Mutations in a minibinder designed against a C_GCAxxG_C_C family protein

Target sequence: MSKCKEIAEKFCNGTSCSQAILSSYAEQYGLAPELAFKIAAGFSGGMGRTGNTCGALTGAIMVAGLEKGATHKEDQSAKQNTYDTVGELIAAFEQRWGTTECRELLGCNIGTAEGYEAARDQALFIVRCPEIVESAVEILERVIDQAEEE

Starting binder sequence: NQNDEFDYDDAEFMRIFRAALEELGIDPDMSPEELLEALEELADNSDDPSTRRRALTFFFLLKRWLARQ

Backbone model:
Amino acid sequence: MSKCKEIAEKFCNGTSCSQAILSSYAEQYGLAPELAFKIAAGFSGGMGRTGNTCGALTGAIMVAGLEKGATHKEDQSAKQNTYDTVGELIAAFEQRWGTTECRELLGCNIGTAEGYEAARDQALFIVRCPEIVESAVEILERVIDQAEEE
Amino acid sequence: NQNDEFDYDDAEFMRIFRAALEELGIDPDMSPEELLEALEELADNSDDPSTRRRALTFFFLLKRWLARQ
């Protein structure tokens, strides 16, 4: 059973990228899936469809927070571990894709009506975004698990 | 608005899907069952990560499309 396959299925059936990622990890951290949906909702479309940071990456960052995040301000070790983990996620994502920004990943600024229509007309949400989502999940699993073989 | 990203009519879907199959080296004239099997084989076994990811994507998109027929 692969988290990547589960998330790819959710995304291909219409769940947004950040919601598909966060909700698929929610229960193992004691977070209700419905609450995960609400928390992740603003990060889709490169944060509210402004075409900024990709929702696959921000979804992965939220999961890193669930795994590594401090529960109180005095835990400087957890704070540093979280920042190091997020830095690794961003670096790996940038190495694979060259950018973190939705508008650059798609070559269209979906924050505008024209850019959204161009992305729709070129089927970019079908032929590009799912692979980005899957890649982000694979990067996330590698970074947070570290015990995973292969 | 999210469902608009995947909401293509049958002719548009088939055009996108057939182009993806050709890029993956899969005969687009295979039966739906053969296409699902070929896509799953690539998703599980290809040496190229991009090929695996794209095959998995189109496996689920084909399943979704068939379920709506």
């Amino acid at each position: 059973m692969s988290k990547c396959k589960e998330i790819a299925e959710k995304f291909c059936n219409g769940t947004s990228c950040s919601q598909a990622i966060l909700s698929s990890y929610a229960e193992q951290y004691g977070l209700a899936p419905e609450l995960a949906f609400k928390i992740a909702a603003g990060f889709s479309g490169g944060m509210g469809r402004t075409g900024n940071t990709c929702g696959a990456l921000t979804g992965a960052i939220m999961v890193a927070g669930l795994e590594k995040g401090a529960t109180h301000k005095e835990d400087q070790s957890a704070k540093q571990n979280t920042y190091d983990t997020v830095g690794e996620l961003i670096a790996a994502f940038e190495q694979r894709w060259g950018t973190t920004e939705c508008r650059e990943l798609l070559g269209c600024n979906i924050g505008t009506a024209e850019g959204y229509e161009a992305a729709r007309d070129q089927a970019l949400f079908i032929v590009r975004c799912p692979e980005i989502v899957e890649s982000a999940v694979e990067i996330l699993e590698r970074v947070i698990d570290q015990a995973e073989e292969e | 608005n999210q469902n608009d990203e995947f909401d293509y009519d049958d002719a548009e879907f088939m055009r996108i899907f057939r182009a993806a199959l050709e890029e993956l080296g899969i005969d687009p004239d295979m039966s739906p069952e053969e296409l699902l099997e070929a896509l799953e084989e690539l998703a599980d076994n290809s040496d190229d990560p991009s090929t695996r990811r794209r095959a998995l994507t189109f496996f689920f998109l084909l399943k979704r499309w068939l379920a709506r027929q």

The target was a C_GCAxxG_C_C family protein from Gammaproteobacteria incertae sedis. The site was mostly helical, with a nonpolar patch (Ala8, Phe11, Cys12, Phe125, Ile126, Pro130) bordered by Lys5, Arg120, Glu131, Glu134 and Glu138. The 69-residue binder met it mainly through its N-terminal loop and third helix. All structures and outcomes here are model predictions, not experimental results. Each mutant was made from, and compared with, the baseline, meaning the best design up to that point.

According to the prediction, the p.Phe6Val and p.Leu61Lys mutant bound far worse than the starting design. The binder's loop residue Phe6 and helix 3 residue Leu61 had both rested against target Cys12 and Ile126. The mutant could not be placed reliably, perhaps because valine filled less space or lysine brought charge onto a nonpolar surface.

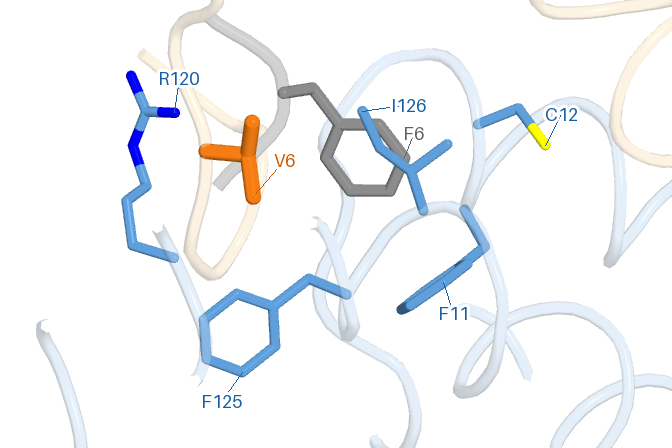
p.Phe6Val on the earlier pose near target Phe11, Cys12 and Ile126, with the old side chain gray, the new one orange and target residues blue. These views use one predicted model apiece and draw its polar contacts as dashes; only those that persist from model to model count as bonds in the text.

Probably, p.Tyr8Gln with p.Arg53Leu left the binder holding far less tightly. In the binder's loop, Tyr8 had hydrogen-bonded to the backbone of target Arg120 and covered Ala123 and Ile126, while Arg53 in helix 3 had formed salt bridges with target Glu131 and Glu138. Glutamine lacks the ring and leucine the charge, and no dependable binding mode emerged.

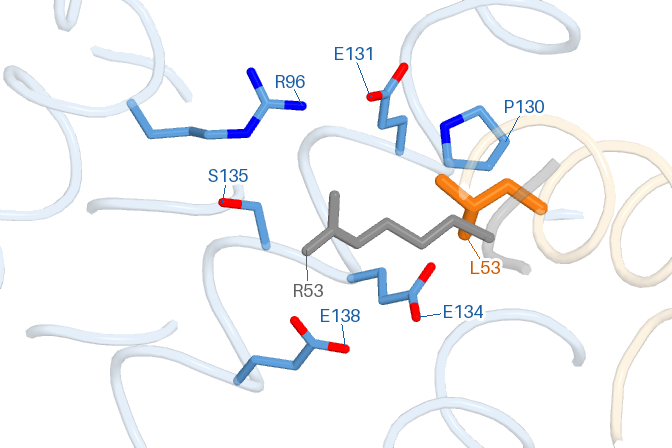
p.Arg53Leu near target Glu131, Glu134 and Glu138.

Together, p.Gln2Met, p.Glu5Gln, p.Asp7Phe and p.Arg53Lys made predicted binding weaker. Binder Lys53 kept the salt bridge to target Glu138 but not to Glu131, plausibly because an amine spans less than a guanidinium group. In the binder's loop, Gln5 lost the hydrogen bond to target Tyr116, Phe7 preserved the backbone bond to target Arg120, and Met2 made no lasting contact.

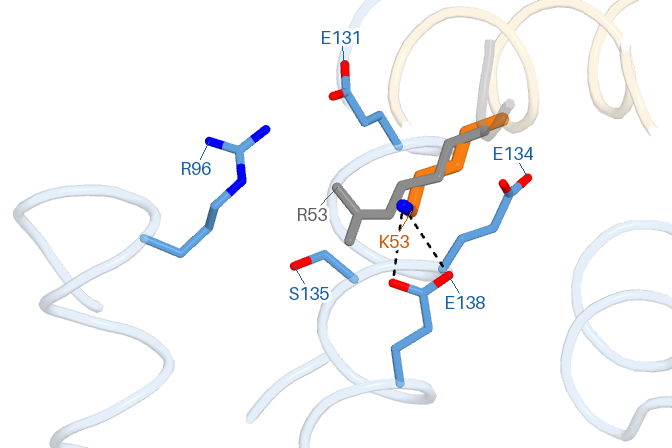
p.Arg53Lys near target Glu131 and Glu138.

With p.Ser50Arg and p.Phe58Met, both in helix 3, predicted binding went down. Binder Ser50 had hydrogen-bonded to target Glu131, which the longer arginine only grazed despite its complementary charge. Met58 likewise only brushed target Ile126, where the phenylalanine ring had fitted closely.

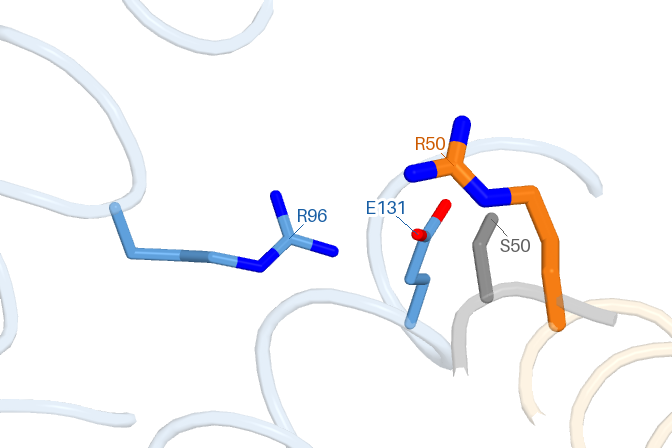
p.Ser50Arg near target Arg96 and Glu131.

The pair p.Thr57Ala and p.Leu61Phe was likely an improvement, and it became the baseline. Binder Thr57 had touched target Pro130 and hydrogen-bonded to Glu134; in a shifted pose, Ala57 and Phe61 both lay against target Ile126. Binder Arg53 gained a salt bridge to target Glu134 and binder Arg15 a hydrogen bond to the target Asp121 backbone, while binder Ser50 lost its bond. A small side chain one turn from a larger ring may have seated helix 3 better.

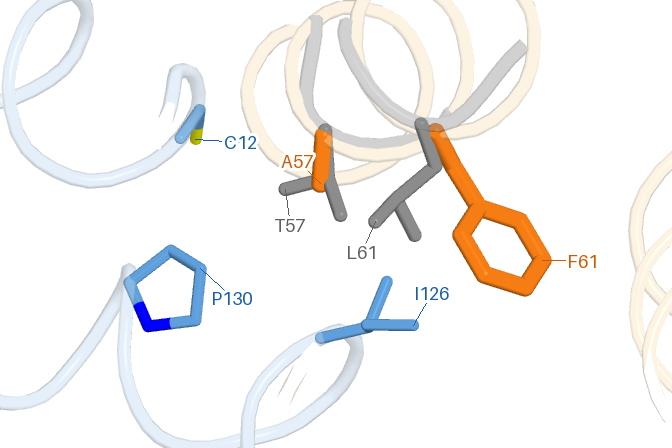
p.Thr57Ala and p.Leu61Phe near target Cys12, Ile126 and Pro130, with the old binder laid onto the new pose.

For predicted binding, p.Phe6Leu with p.Glu22Ala was beneficial, and both were carried forward. Binder Phe6 had by then touched target Phe11, Gly14, Phe125 and Ile126, whereas leucine kept only Phe125. Position 22, in helix 1, stayed off the interface. Binder Asp4 gained a backbone hydrogen bond to target Tyr116, so the loop may have settled better, but the contacts did not clearly explain the gain.

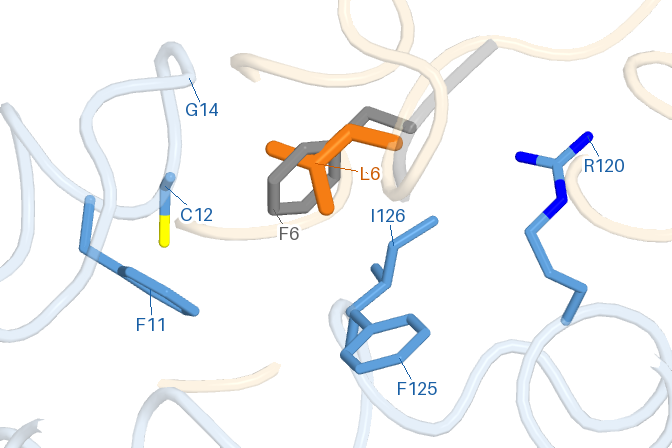
p.Phe6Leu near target Phe11, Phe125 and Ile126.

The p.Phe13Met and p.Pro32Tyr mutant was predicted to bind worse than the baseline. Neither binder position, in helices 1 and 2 respectively, had engaged the target. Met13 now reached target Ile126, but the pose moved and the recently gained bonds from binder Asp4, Arg15 and Arg53 disappeared. Added nonpolar contact apparently did not compensate.

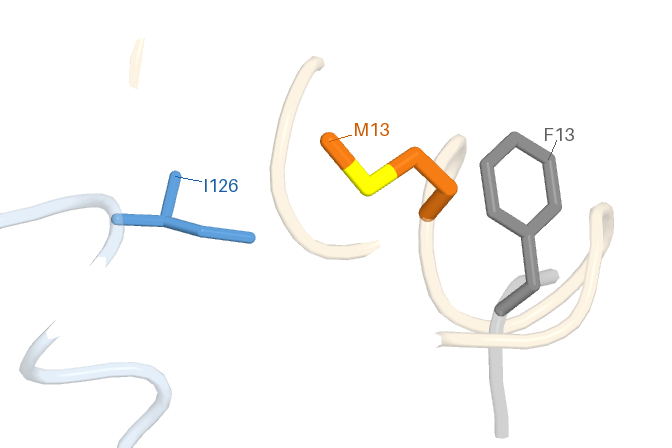
p.Phe13Met near target Ile126.

Probably, p.Asn3Tyr, p.Asp4Gly, p.Asp9Pro and p.Pro32Tyr left the binder holding more tightly, and this mutant became the baseline. Binder position 3 traded a hydrogen bond to the target Gly14 backbone for slight contact with Arg120. Gly4 gave up a salt bridge to target Arg49 and bonds to Tyr116, keeping its backbone bond to Arg120. Pro9 and Tyr32 stayed clear of the target. However, binder Leu6 gained contact with target Cys12, and binder Tyr8 added a hydrogen bond to target Arg120 and touched Ala123. Flexible glycine and rigid proline may have reshaped the loop favorably, though neither was tested alone.

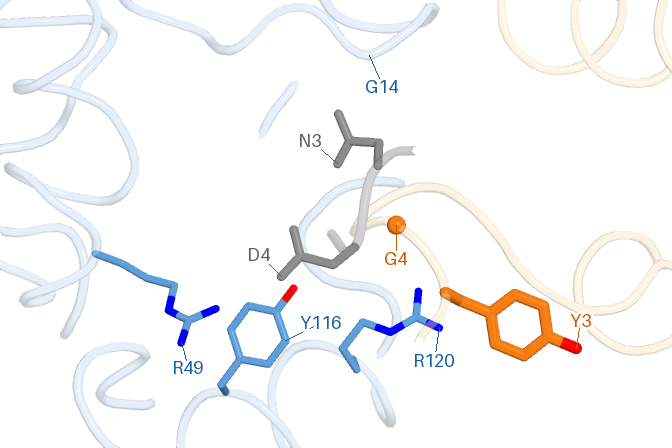
p.Asp4Gly and p.Asn3Tyr near target Gly14, Arg49, Tyr116 and Arg120.

Combining p.Tyr8His, p.Ile16Lys, p.Arg54Gln and p.Phe60Tyr made predicted binding far weaker, with no credible pose. Histidine could not match the reach of binder Tyr8 toward target Arg120, and lysine put charge where binder Ile16, in helix 1, had met target Ala123. Tyrosine added a hydroxyl to the helix 3 ring lying over target Ala8, Glu9 and Cys12. Any of these might have contributed; binder Arg54 had been only peripheral.

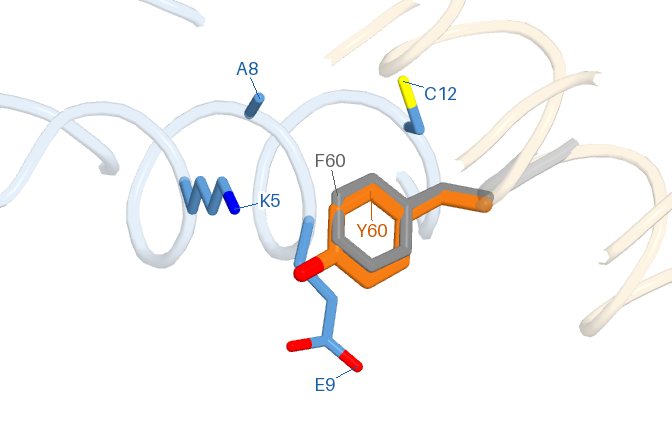
p.Phe60Tyr on the earlier pose near target Ala8, Glu9 and Cys12.

With p.Leu6Gln, p.Asp44Asn, p.Leu56Ile and p.Phe60His, predicted binding fell sharply and the placement became uncertain. Binder positions 6 and 60, both formerly against target Cys12, turned more polar. Asn44 in helix 2 lacked the charge that had paired with target Lys5, and Ile56 altered the shape of a side chain that had met target Lys5, Ala8 and Glu134. These effects could not be separated.

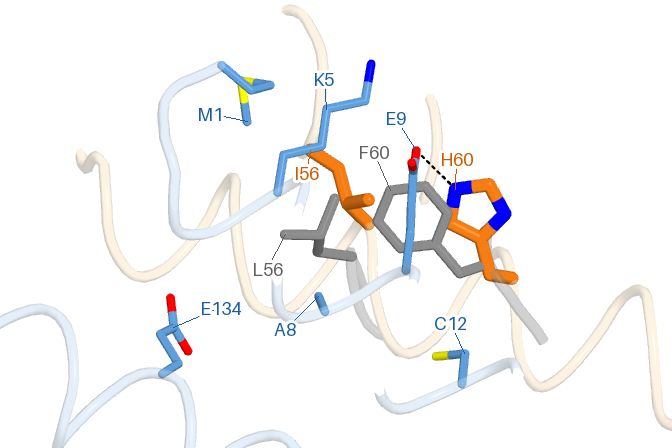
p.Phe60His and p.Leu56Ile near target Lys5, Ala8 and Cys12.

The pair p.Met30Ala and p.Trp65Phe was likely a wash, and the baseline was kept. Neither binder position, one in a loop and one in helix 3, contacted the target steadily before or after, which was consistent with tolerance of smaller side chains.

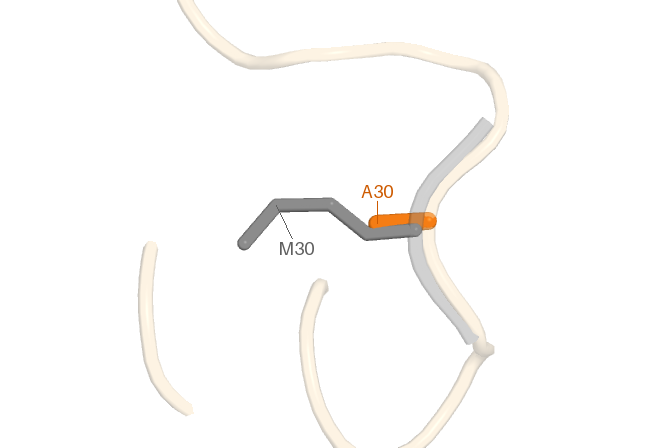
p.Met30Ala, with no target residue close enough to be drawn.

For predicted binding, the set p.Leu6Trp, p.Ile16Tyr, p.Arg54Met and p.Phe61Asn was strongly detrimental, leaving no trustworthy pose. Binder Phe61 had by then covered target Cys12, Ile126 and Pro130, a surface poorly suited to small, polar asparagine. The bulkier rings at binder positions 6 and 16 may also have crowded target Phe125 and Ala123, while Met54 replaced only a marginal contact.

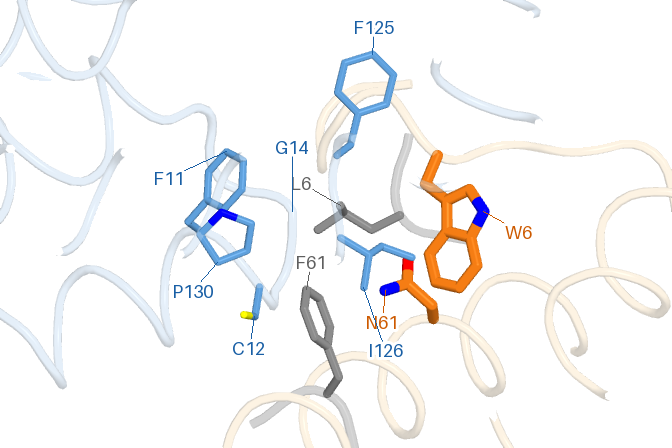
p.Leu6Trp and p.Phe61Asn near target Cys12, Phe125, Ile126 and Pro130.

According to the prediction, the p.Asp10Pro and p.Phe13Met mutant bound far worse, and its position on the target was unresolved. Neither helix 1 residue had made steady target contact, so the cause may have lain within the binder: proline can disturb a helix, and Phe13 may have supported the fold.

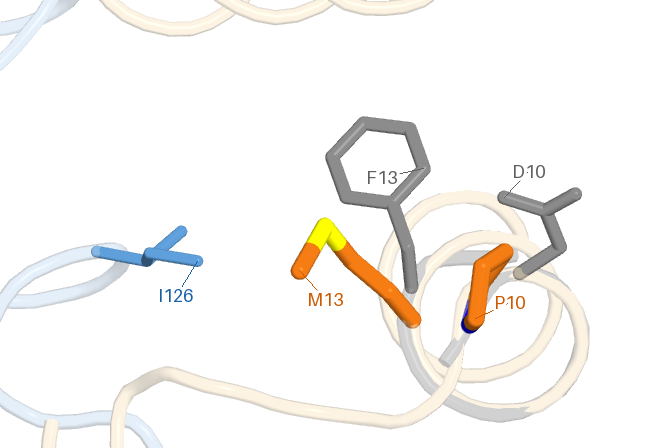
p.Phe13Met and p.Asp10Pro on the earlier pose, with target Ile126.

Probably, p.Tyr3Asp, p.Glu5Asn, p.Arg53Asn and p.Arg54Val left the binder holding far less tightly. Short, neutral Asn53 still touched target Glu131 but made no salt bridges, and Val54 only skimmed target Val127. Binder Asn5 kept its backbone bond to target Arg120 but lost contact with Tyr116 and Phe125. The pose shifted, and a new salt bridge from binder Asp3 to target Arg49 evidently did not offset the losses.

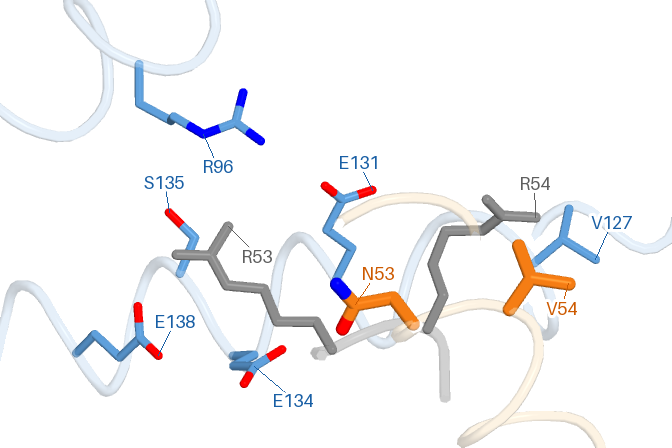
p.Arg53Asn and p.Arg54Val near target Val127, Glu131 and Glu138.

Together, p.Glu5Val, p.Leu6Phe, p.Asp7Gln and p.Arg64Tyr made predicted binding far weaker, and no reliable complex was obtained. Binder residues 5 to 7 had held target Arg120 through backbone bonds and rested on Phe125, while binder Arg64 in helix 3 had met target Asn13. Branched valine may have distorted the loop. Phe6 had been tolerated earlier, so its return was not an obvious explanation.

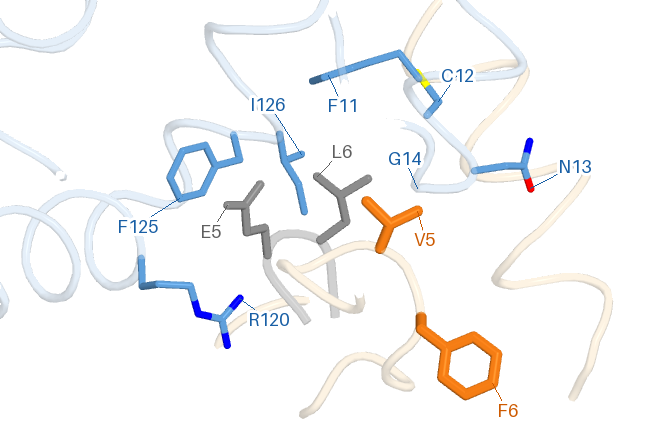
p.Glu5Val and p.Leu6Phe on the earlier pose near target Cys12, Arg120 and Phe125.

With p.Tyr8Val, p.Ile16Phe, p.Ser50His and p.Leu56Tyr, predicted binding dropped steeply and no convincing pose remained. Valine could not supply the side-chain hydrogen bonding of binder Tyr8 to target Arg120. The other mutations put rings where smaller side chains had fitted against target Ala123, Glu131 and Ala8, respectively, and may have caused crowding.

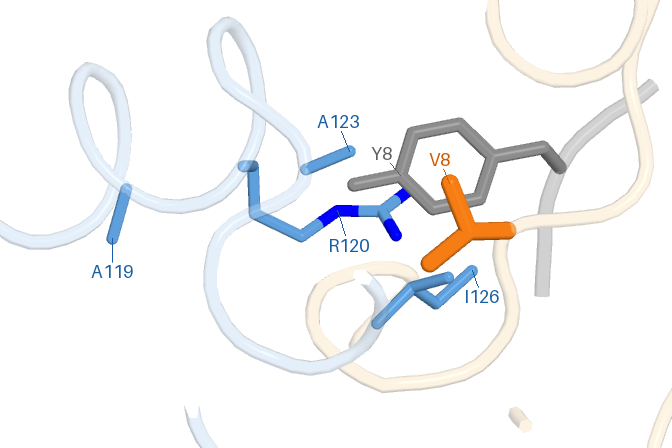
p.Tyr8Val on the earlier pose near target Arg120, Ala123 and Ile126.

The pair p.Phe13Met and p.Ala43Ser was likely a large setback. Binder Met13 again reached target Ile126, and position 43 in helix 2 remained off the interface. Binder Asn1 gained contact with target Gly14, but binder Arg53 lost its salt bridge to target Glu131. These changes hardly explained so large a drop. Every Met13 mutant had fared worse, suggesting a structural role for Phe13, although that mutation was never isolated.

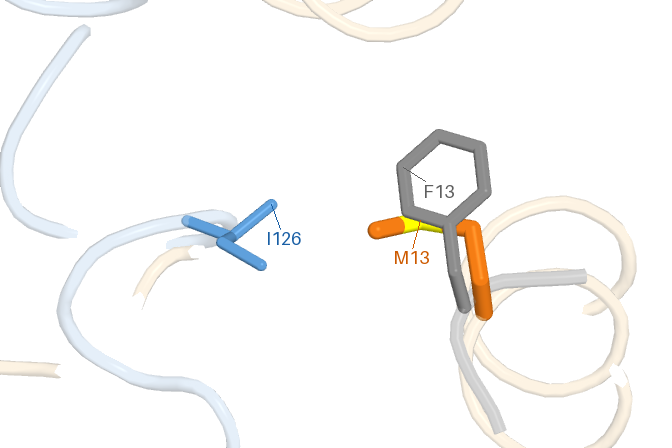
p.Phe13Met beside target Ile126.

The best design overall carried p.Asn3Tyr, p.Asp4Gly, p.Phe6Leu, p.Asp9Pro, p.Glu22Ala, p.Pro32Tyr, p.Thr57Ala and p.Leu61Phe. It was predicted to bind far better than the starting design, with a confidently modelled interface.

Final binder sequence: NQYGELDYPDAEFMRIFRAALAELGIDPDMSYEELLEALEELADNSDDPSTRRRALAFFFFLKRWLARQ

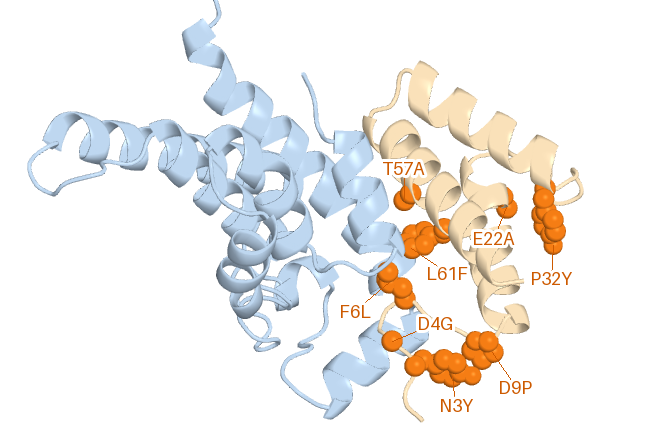
The final complex, with the target pale blue, the binder pale orange and side chains that differ from the start as orange spheres.

The predictions favored nonpolar cover of the target surface from Ala8 and Cys12 to Phe125, Ile126 and Pro130, supplied by binder Leu6, Leu56, a small Ala57 and aromatic Phe58, Phe60 and Phe61. They favored holding target Arg120 with the loop backbone at binder positions 4, 5 and 7 and with Tyr8, while binder Ile16 met target Ala123. At the edges, they preferred binder Arg53 bridging target Glu131 and Glu138, a small hydrogen-bonding Ser50, and binder Asp44 opposite target Lys5.

The predictions disfavored polar or charged side chains at binder positions 6, 16, 60 and 61, bulkier ones at 16, 50 and 56, and replacement of Tyr8, Phe13 or Arg53. Because mutations were always tested in combination, these position-level preferences remained inferences.